User: The target sequence, a phosphopantetheine-binding protein from Terasakiella pusilla: MTKQMTREEVTEFLFSKEWVPGVTLDESSLDKTFSEVGLDSLDLLNVIVEFEDELEIDIDINGEENISTLNNVIDLILRIQADPKIQQVG

The starting nanobody, numbered sequentially rather than by an antibody scheme: QVQLQESGGGLVQAGGSLRLSCAASGNISELPVVGWYRQAPGKEREFVAAIDRRGRTLYADSVKGRFTISRDNAKNTVYLQMNSLKPEDTAVYYCASEYREYWGQGTQVTVSS

Structure prediction before any mutation:
Amino acid sequence: MTKQMTREEVTEFLFSKEWVPGVTLDESSLDKTFSEVGLDSLDLLNVIVEFEDELEIDIDINGEENISTLNNVIDLILRIQADPKIQQVG
Amino acid sequence: QVQLQESGGGLVQAGGSLRLSCAASGNISELPVVGWYRQAPGKEREFVAAIDRRGRTLYADSVKGRFTISRDNAKNTVYLQMNSLKPEDTAVYYCASEYREYWGQGTQVTVSS
Repeated sequence: MTKQMTREEVTEFLFSKEWVPGVTLDESSLDKTFSEVGLDSLDLLNVIVEFEDELEIDIDINGEENISTLNNVIDLILRIQADPKIQQVG
Repeated sequence: QVQLQESGGGLVQAGGSLRLSCAASGNISELPVVGWYRQAPGKEREFVAAIDRRGRTLYADSVKGRFTISRDNAKNTVYLQMNSLKPEDTAVYYCASEYREYWGQGTQVTVSS
């Protein structure tokens, strides 16, 4: 239960998947909003779920995150995995 | 291969309620995220609600407080309870899986004023 990813690994994971058919993510996508890159709230939820599975943690996004860009998601993932008190027993 | 099939659409008066079902022919427990979209005539398809396998939900602002998405993995079904319906909710409603990989055929919801 101690699997962790570096910022580079989180970013590479994001770029390696086709979250929506025909949408390619790269470094130019990182500071764009979800809408600007062609992602919506279902896609955000899927990204979170995939990271939860990969890292074997719970990520609570309800009600308090400034999650507008892919960089915001990366920052969230890195912060949550580093703070065991935020991680929930599933 | 998962197939999704919507049902429950119909004609309803404004202020009324409908419950849509999205049944999967495969194992829906292998679909981490399922959601609902809708498309009104002449408009682009828009996100309505999503639910993951842990029961987390996200809603479009236009439906918050009126629509509730839920998931019953034992029945391989995701539901959309639509209350306080408005004429602007009139659309074809589609369910879709994560990655937008699997889509249903759509079910028509018509809300008369």

Where does it sit?

Expert: It covers a helical stretch of the target, where hydrophobic Leu42, Leu45 and Val49 lie among acidic Asp43, Glu50, Glu52 and Asp53, flanked by loops carrying Trp19, Asp40 and Ile61. All structures and binding effects here are model predictions, not measurements. Each mutant is built on and compared with the incumbent, the best design so far.

User: What does isoleucine do in place of CDR1's Val33, which touches target Leu42, Leu45 and Asn46?

Expert: It is computed to be unfavorable. Isoleucine keeps those neighbors and reaches target Val49, but binder Asp52 loses target Leu45. The extra bulk may disturb nearby packing.

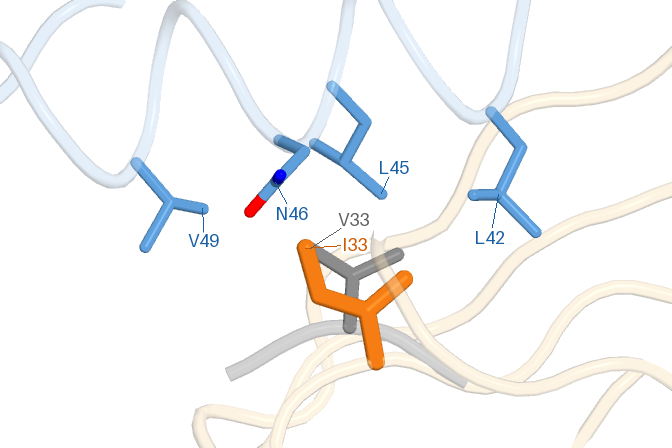
Isoleucine replacing Val33 near Leu42, Leu45, Asn46 and Val49, with the old side chain gray, the new orange and target residues blue. Throughout, dashed lines are the polar contacts of just the one model drawn; the text counts only contacts that most of the models share.

User: CDR3's Arg100 touches target Val20 and forms salt bridges with Asp40 and Asp43. What about threonine in its place?

Expert: That is computed to be strongly unfavorable. Threonine makes no lasting contact, and neighboring binder Tyr99 loses target Trp19. A short, neutral side chain probably cannot replace arginine between two carboxylates.

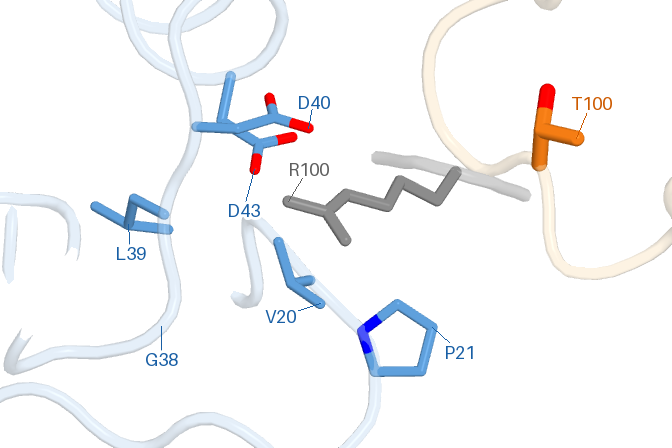
Threonine replacing Arg100, with target Val20, Asp40 and Asp43.

User: CDR2's Ala50 rests on target Leu42, while CDR3's Tyr99 touches Trp19 and Asn46 and hydrogen-bonds to Glu50. Suppose proline replaces Ala50 and alanine replaces Tyr99?

Expert: The pair is computed to be unfavorable. Proline adds target Ser41 and Leu45, but alanine only grazes the surface and loses the hydrogen bond. Removing the tyrosine may be the cost, though the effects cannot be separated.

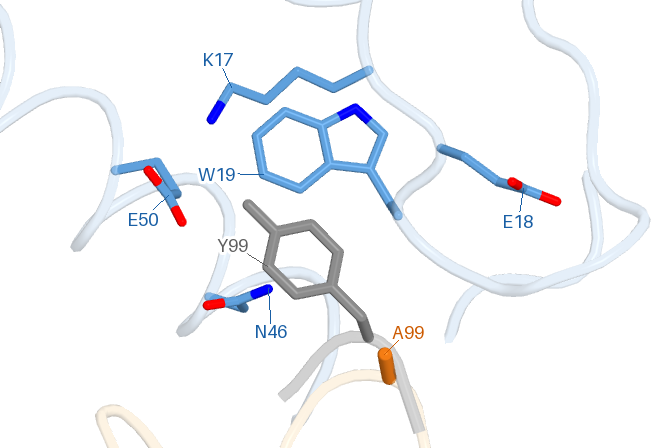
Alanine replacing Tyr99, with target Trp19, Asn46 and Glu50.

User: And serine in place of CDR2's Arg54, which forms a salt bridge with target Asp58?

Expert: This substitution is computed to be favorable, and the mutant becomes the incumbent. Serine has no stable partner, while binder Arg56 takes over target Ile61 from binder Leu58. The salt bridge appears dispensable, but the contacts do not explain the gain.

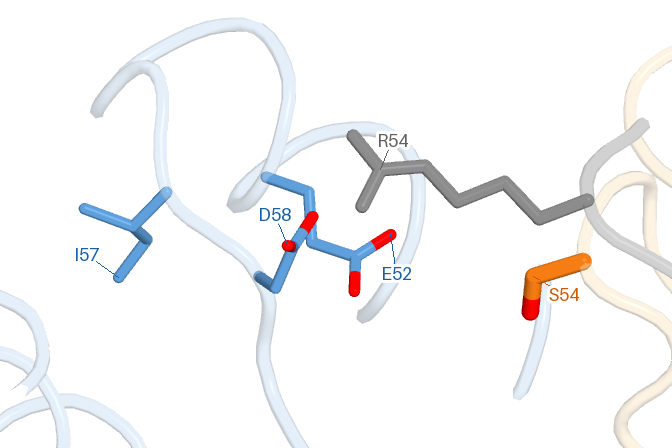
Serine replacing Arg54, with target Glu52, Ile57 and Asp58.

User: In CDR2, Arg53 pairs with target Glu52 and Asp53. Arg56 pairs with Glu52, hydrogen-bonds to the Ile59 backbone and touches Ile61. What about asparagine in place of Arg53 with tryptophan in place of Arg56?

Expert: Together they are computed to be highly unfavorable, leaving no reliable binding arrangement. Removing both positive charges beside an acidic patch could be responsible, as could tryptophan's bulk.

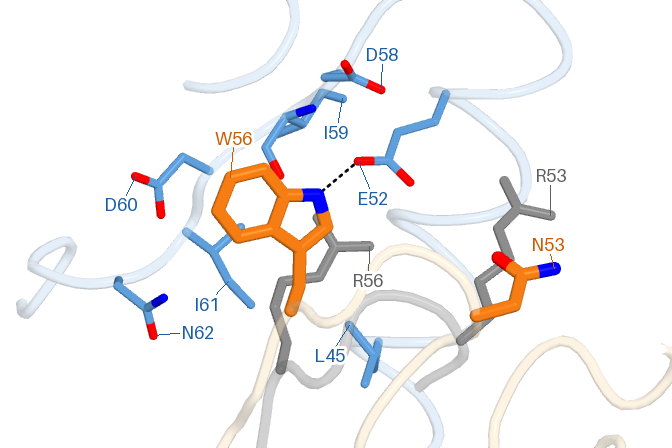
Asparagine replacing Arg53 and tryptophan replacing Arg56, with target Leu45, Glu52, Ile59 and Ile61.

User: What about methionine in place of that same Arg56, plus serine in place of Ala50, over target Leu42?

Expert: The combination is computed to be favorable and joins Ser54 in the incumbent. Serine keeps Leu42, methionine lies against target Leu45, Asp60 and Ile61, and binder Leu58 regains Ile61. A flexible nonpolar chain plausibly suits this patch, though neither substitution can be credited alone.

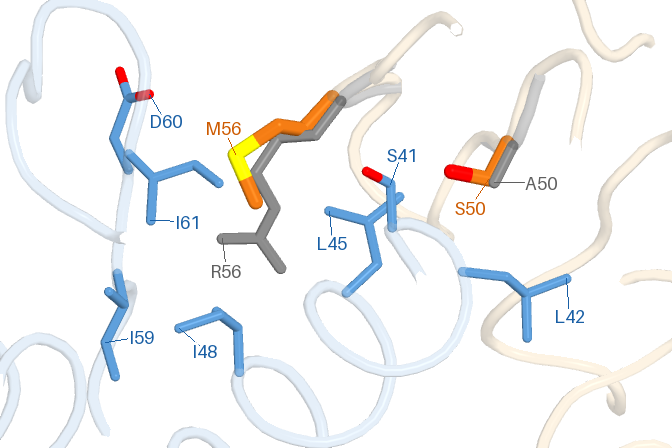
Serine replacing Ala50 and methionine replacing Arg56, with target Leu42, Leu45, Asp60 and Ile61.

User: Gly35 in CDR1 and Ala96 in CDR3 only brush target Leu42. What if isoleucine replaces Gly35 and valine replaces Ala96?

Expert: The computed effect is very unfavorable, and the model cannot place the nanobody with confidence. There may be no room for branched side chains around Leu42.

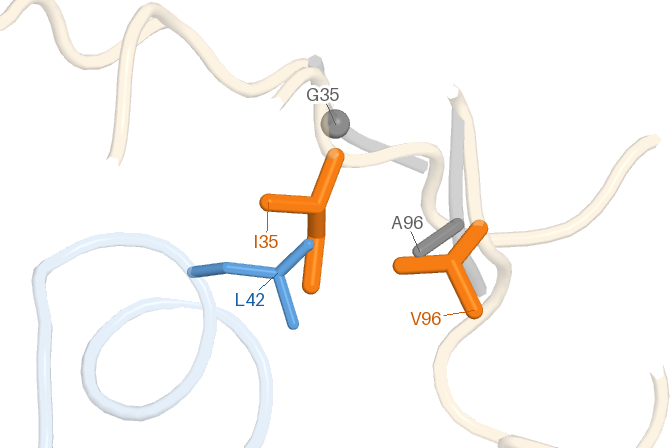
Isoleucine replacing Gly35 and valine replacing Ala96, laid onto the incumbent's pose beside target Leu42.

User: CDR1's Pro32 touches target Val49, and binder Ser50 touches Leu42. How about aspartate in place of Pro32 with threonine in place of Ser50?

Expert: This mutant is computed to be favorable, so both substitutions carry forward. Threonine spans target Ser41, Leu42 and Leu45, perhaps filling space with its added methyl. Aspartate keeps Val49 but sits near the like-charged target Asp53, so its contribution is unclear.

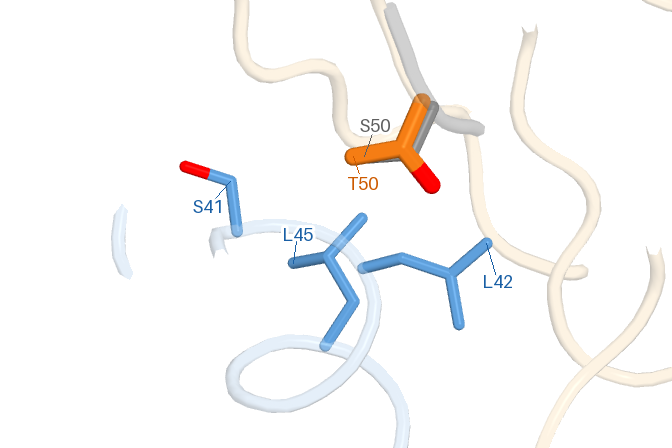
Threonine replacing Ser50, with target Ser41, Leu42 and Leu45.

User: Binder Tyr99 still meets target Trp19, Asn46 and Glu50, and Arg100 now touches Pro21 while bridging Asp40 and Asp43. What about glycine in place of Tyr99 and proline in place of Arg100?

Expert: They are computed to be severely unfavorable, with no dependable pose. The ring and the charge both disappear, and the new residues may also reshape CDR3.

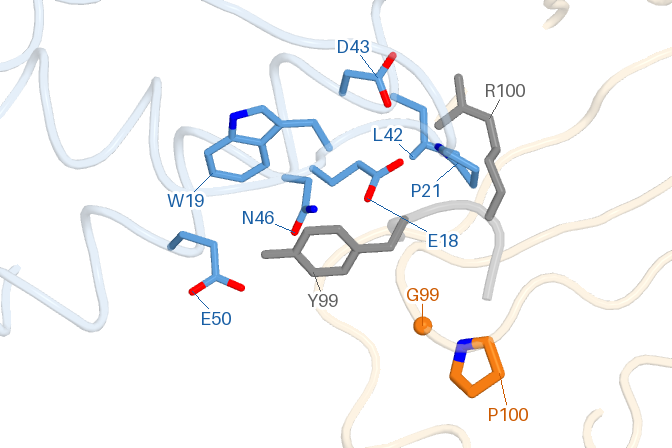
Glycine replacing Tyr99 and proline replacing Arg100, laid onto the incumbent's pose near target Trp19, Asp43 and Glu50.

User: CDR2's Asp52 lies against target Leu45 and Val49. What does tyrosine do in its place?

Expert: Tyrosine is computed to be strongly unfavorable. It keeps both contacts and hydrogen-bonds to target Glu52, yet binder Met56 loses target Leu45 and binder Leu58 loses Leu44. The ring may displace its neighbors, outweighing the new bond.

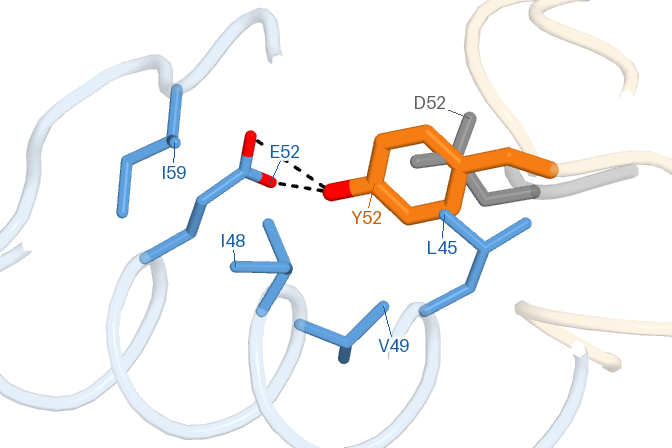
Tyrosine replacing Asp52, with target Leu45, Val49 and Glu52.

User: And alanine in place of binder Thr50, which covers target Ser41, Leu42 and Leu45?

Expert: Returning to alanine is computed to be unfavorable. Only Leu42 stays in reach, and binder Arg53 loses its salt bridge to target Glu52. This single substitution shows threonine contributing relative to alanine, probably through fuller packing.

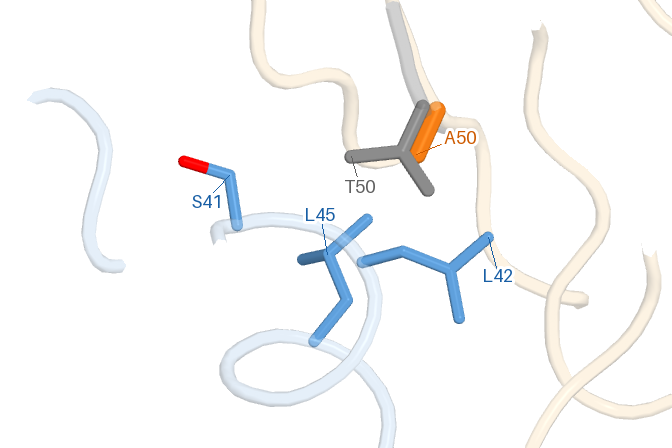
Alanine replacing Thr50, with target Ser41, Leu42 and Leu45.

User: Binder Asp52 touches target Leu45 and Val49, while Arg53 touches Val49 and pairs with Glu52 and Asp53. Suppose valine replaces Asp52 and glycine replaces Arg53?

Expert: A large unfavorable effect is computed. Valine preserves both packing contacts, but glycine holds nothing. The lost salt bridges are a likely cause, although valine may share the blame.

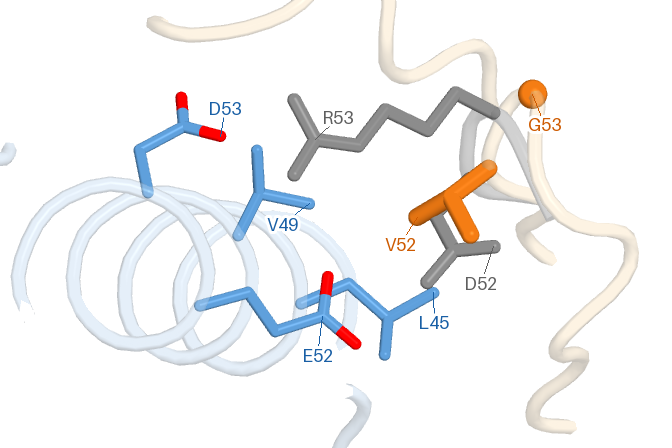
Valine replacing Asp52 and glycine replacing Arg53, with target Leu45, Val49, Glu52 and Asp53.

User: What about arginine in place of binder Tyr99 and tyrosine in place of Arg100, exchanging the residues that face target Trp19 and the Asp40 and Asp43 pair?

Expert: The swap is computed to be very unfavorable. Arginine finds no steady partner, and tyrosine keeps only target Pro21. Overall charge is unchanged, suggesting that the placement of each group matters.

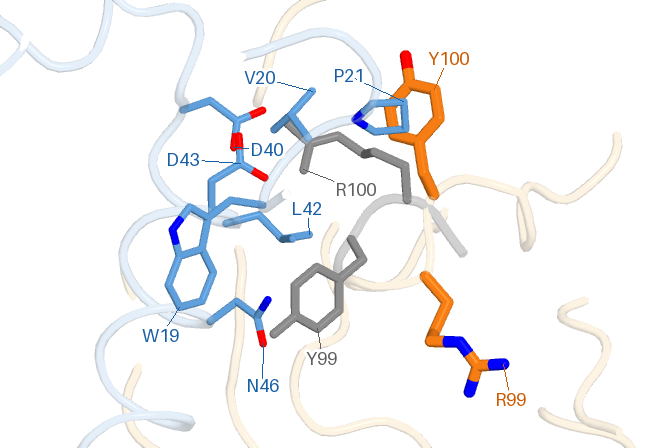
Arginine replacing Tyr99 and tyrosine replacing Arg100, with target Trp19, Pro21, Asp40 and Asp43.

User: How does threonine fare in place of binder Asp52, against target Leu45 and Val49?

Expert: It is computed to be unfavorable. Both contacts persist, but binder Arg53 loses target Val49 and Glu52. Aspartate may help organize CDR2, which would fit the poorer predictions with tyrosine and valine too.

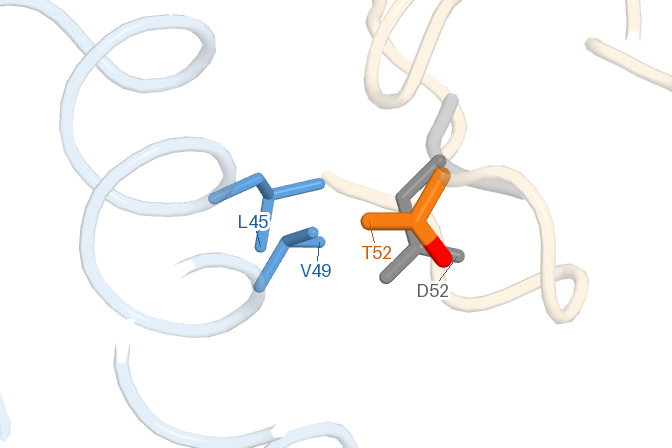
Threonine replacing Asp52, with target Leu45 and Val49.

User: CDR2's Leu58 touches target Ser41, Leu44, Leu45 and Ile61. What about methionine in its place?

Expert: That is computed to be about neutral, and the incumbent keeps leucine. Methionine retains all but Ile61, so a similarly sized hydrophobic chain seems sufficient.

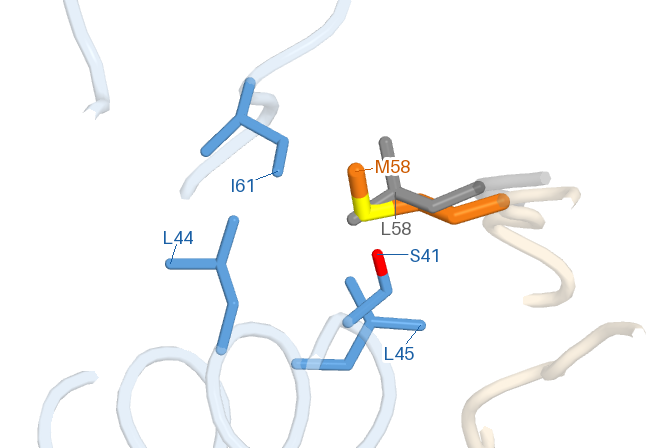
Methionine replacing Leu58, with target Ser41, Leu44, Leu45 and Ile61.

User: Binder Val33 meets target Leu42, Leu45 and Asn46, and Arg53 meets Val49, Glu52 and Asp53. What if leucine takes the place of each?

Expert: The double substitution is computed to be highly unfavorable, and the pose becomes uncertain. Crowding at position 33 and lost charge pairing at 53 are both plausible.

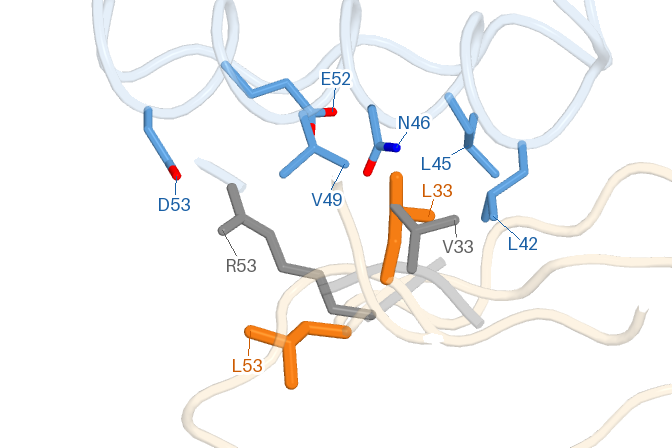
Leucines replacing Val33 and Arg53, with target Leu42, Leu45, Glu52 and Asp53.

User: And lysine in place of binder Thr50, over target Ser41, Leu42 and Leu45?

Expert: Lysine is computed to be severely unfavorable, yielding no trustworthy complex. Although the target is acidic, this spot is largely nonpolar and probably cannot accommodate a long, charged chain.

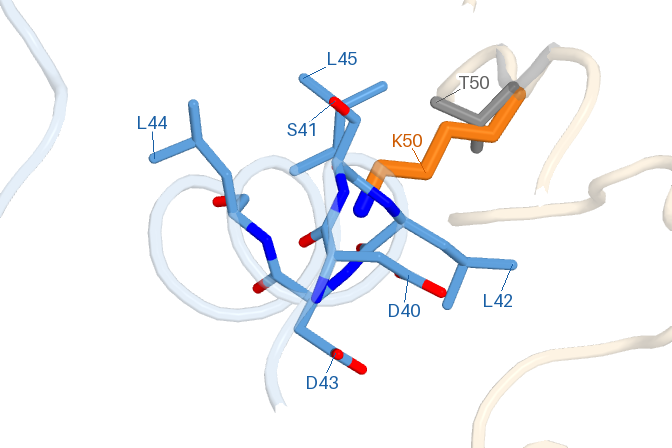
Lysine replacing Thr50, laid onto the incumbent's pose near target Ser41, Leu42 and Leu45.

User: CDR3's Glu98 rests against target Asn46. What does valine do in its place?

Expert: The change is computed to be strongly unfavorable, with no confident placement. That modest contact hardly explains it; branching near the backbone might alter the loop.

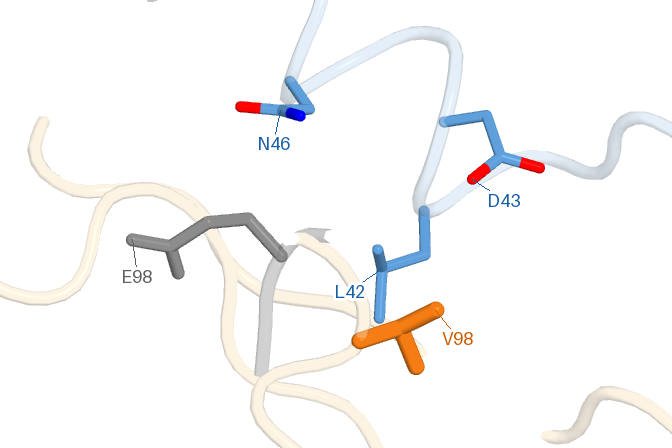
Valine replacing Glu98, laid onto the incumbent's pose near target Leu42, Asp43 and Asn46.

User: CDR3's Ala96 and Ser97 both skim target Leu42. What about aspartate in place of Ala96 with histidine in place of Ser97?

Expert: These are computed to be very unfavorable, and the model settles on no reliable pose. Larger polar groups may disrupt the base of CDR3.

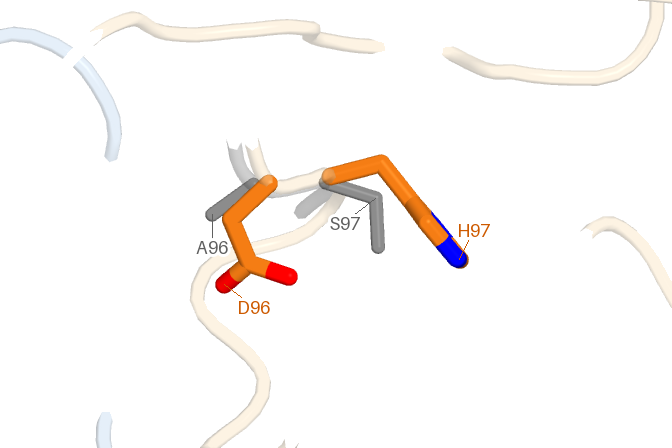
Aspartate replacing Ala96 and histidine replacing Ser97, laid onto the incumbent's pose, with no target residue close enough to draw.

User: Which design comes out best?

Expert: The incumbent with Asp32, Thr50, Ser54 and Met56 has a confidently modelled interface and is computed to be far more favorable than the start.

Its sequence: QVQLQESGGGLVQAGGSLRLSCAASGNISELDVVGWYRQAPGKEREFVATIDRSGMTLYADSVKGRFTISRDNAKNTVYLQMNSLKPEDTAVYYCASEYREYWGQGTQVTVSS

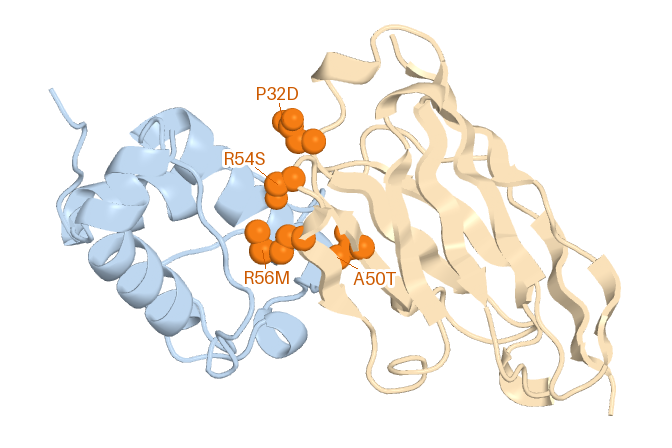
The final complex, with the target pale blue, the binder pale orange and side chains differing from the start as orange spheres.

User: What does this target want from a binder?

Expert: The predictions favor close, uncrowded packing around target Leu42 and Leu45: valine at binder position 33, threonine at 50, and leucine or methionine at 58, with Met56 extending toward target Ile61. Framework Tyr37 and Phe47, never varied, border target Asp40.

On either side, they favor binder Arg100 facing target Asp40 and Asp43, and binder Arg53 facing target Glu52 and Asp53. Binder Tyr99 supplies a ring for target Trp19 and a hydroxyl for Glu50. The evidence for Arg53 and Tyr99 comes only from paired substitutions. Binder Asp52 and Glu98 are best kept, while positions 54 and 56 need no positive charge.

The predictions argue against lysine at 50, extra bulk at 33 or 52, and, judging from pairs, enlarging the small residues at 35, 96 and 97. Added contacts alone do not ensure better predicted binding.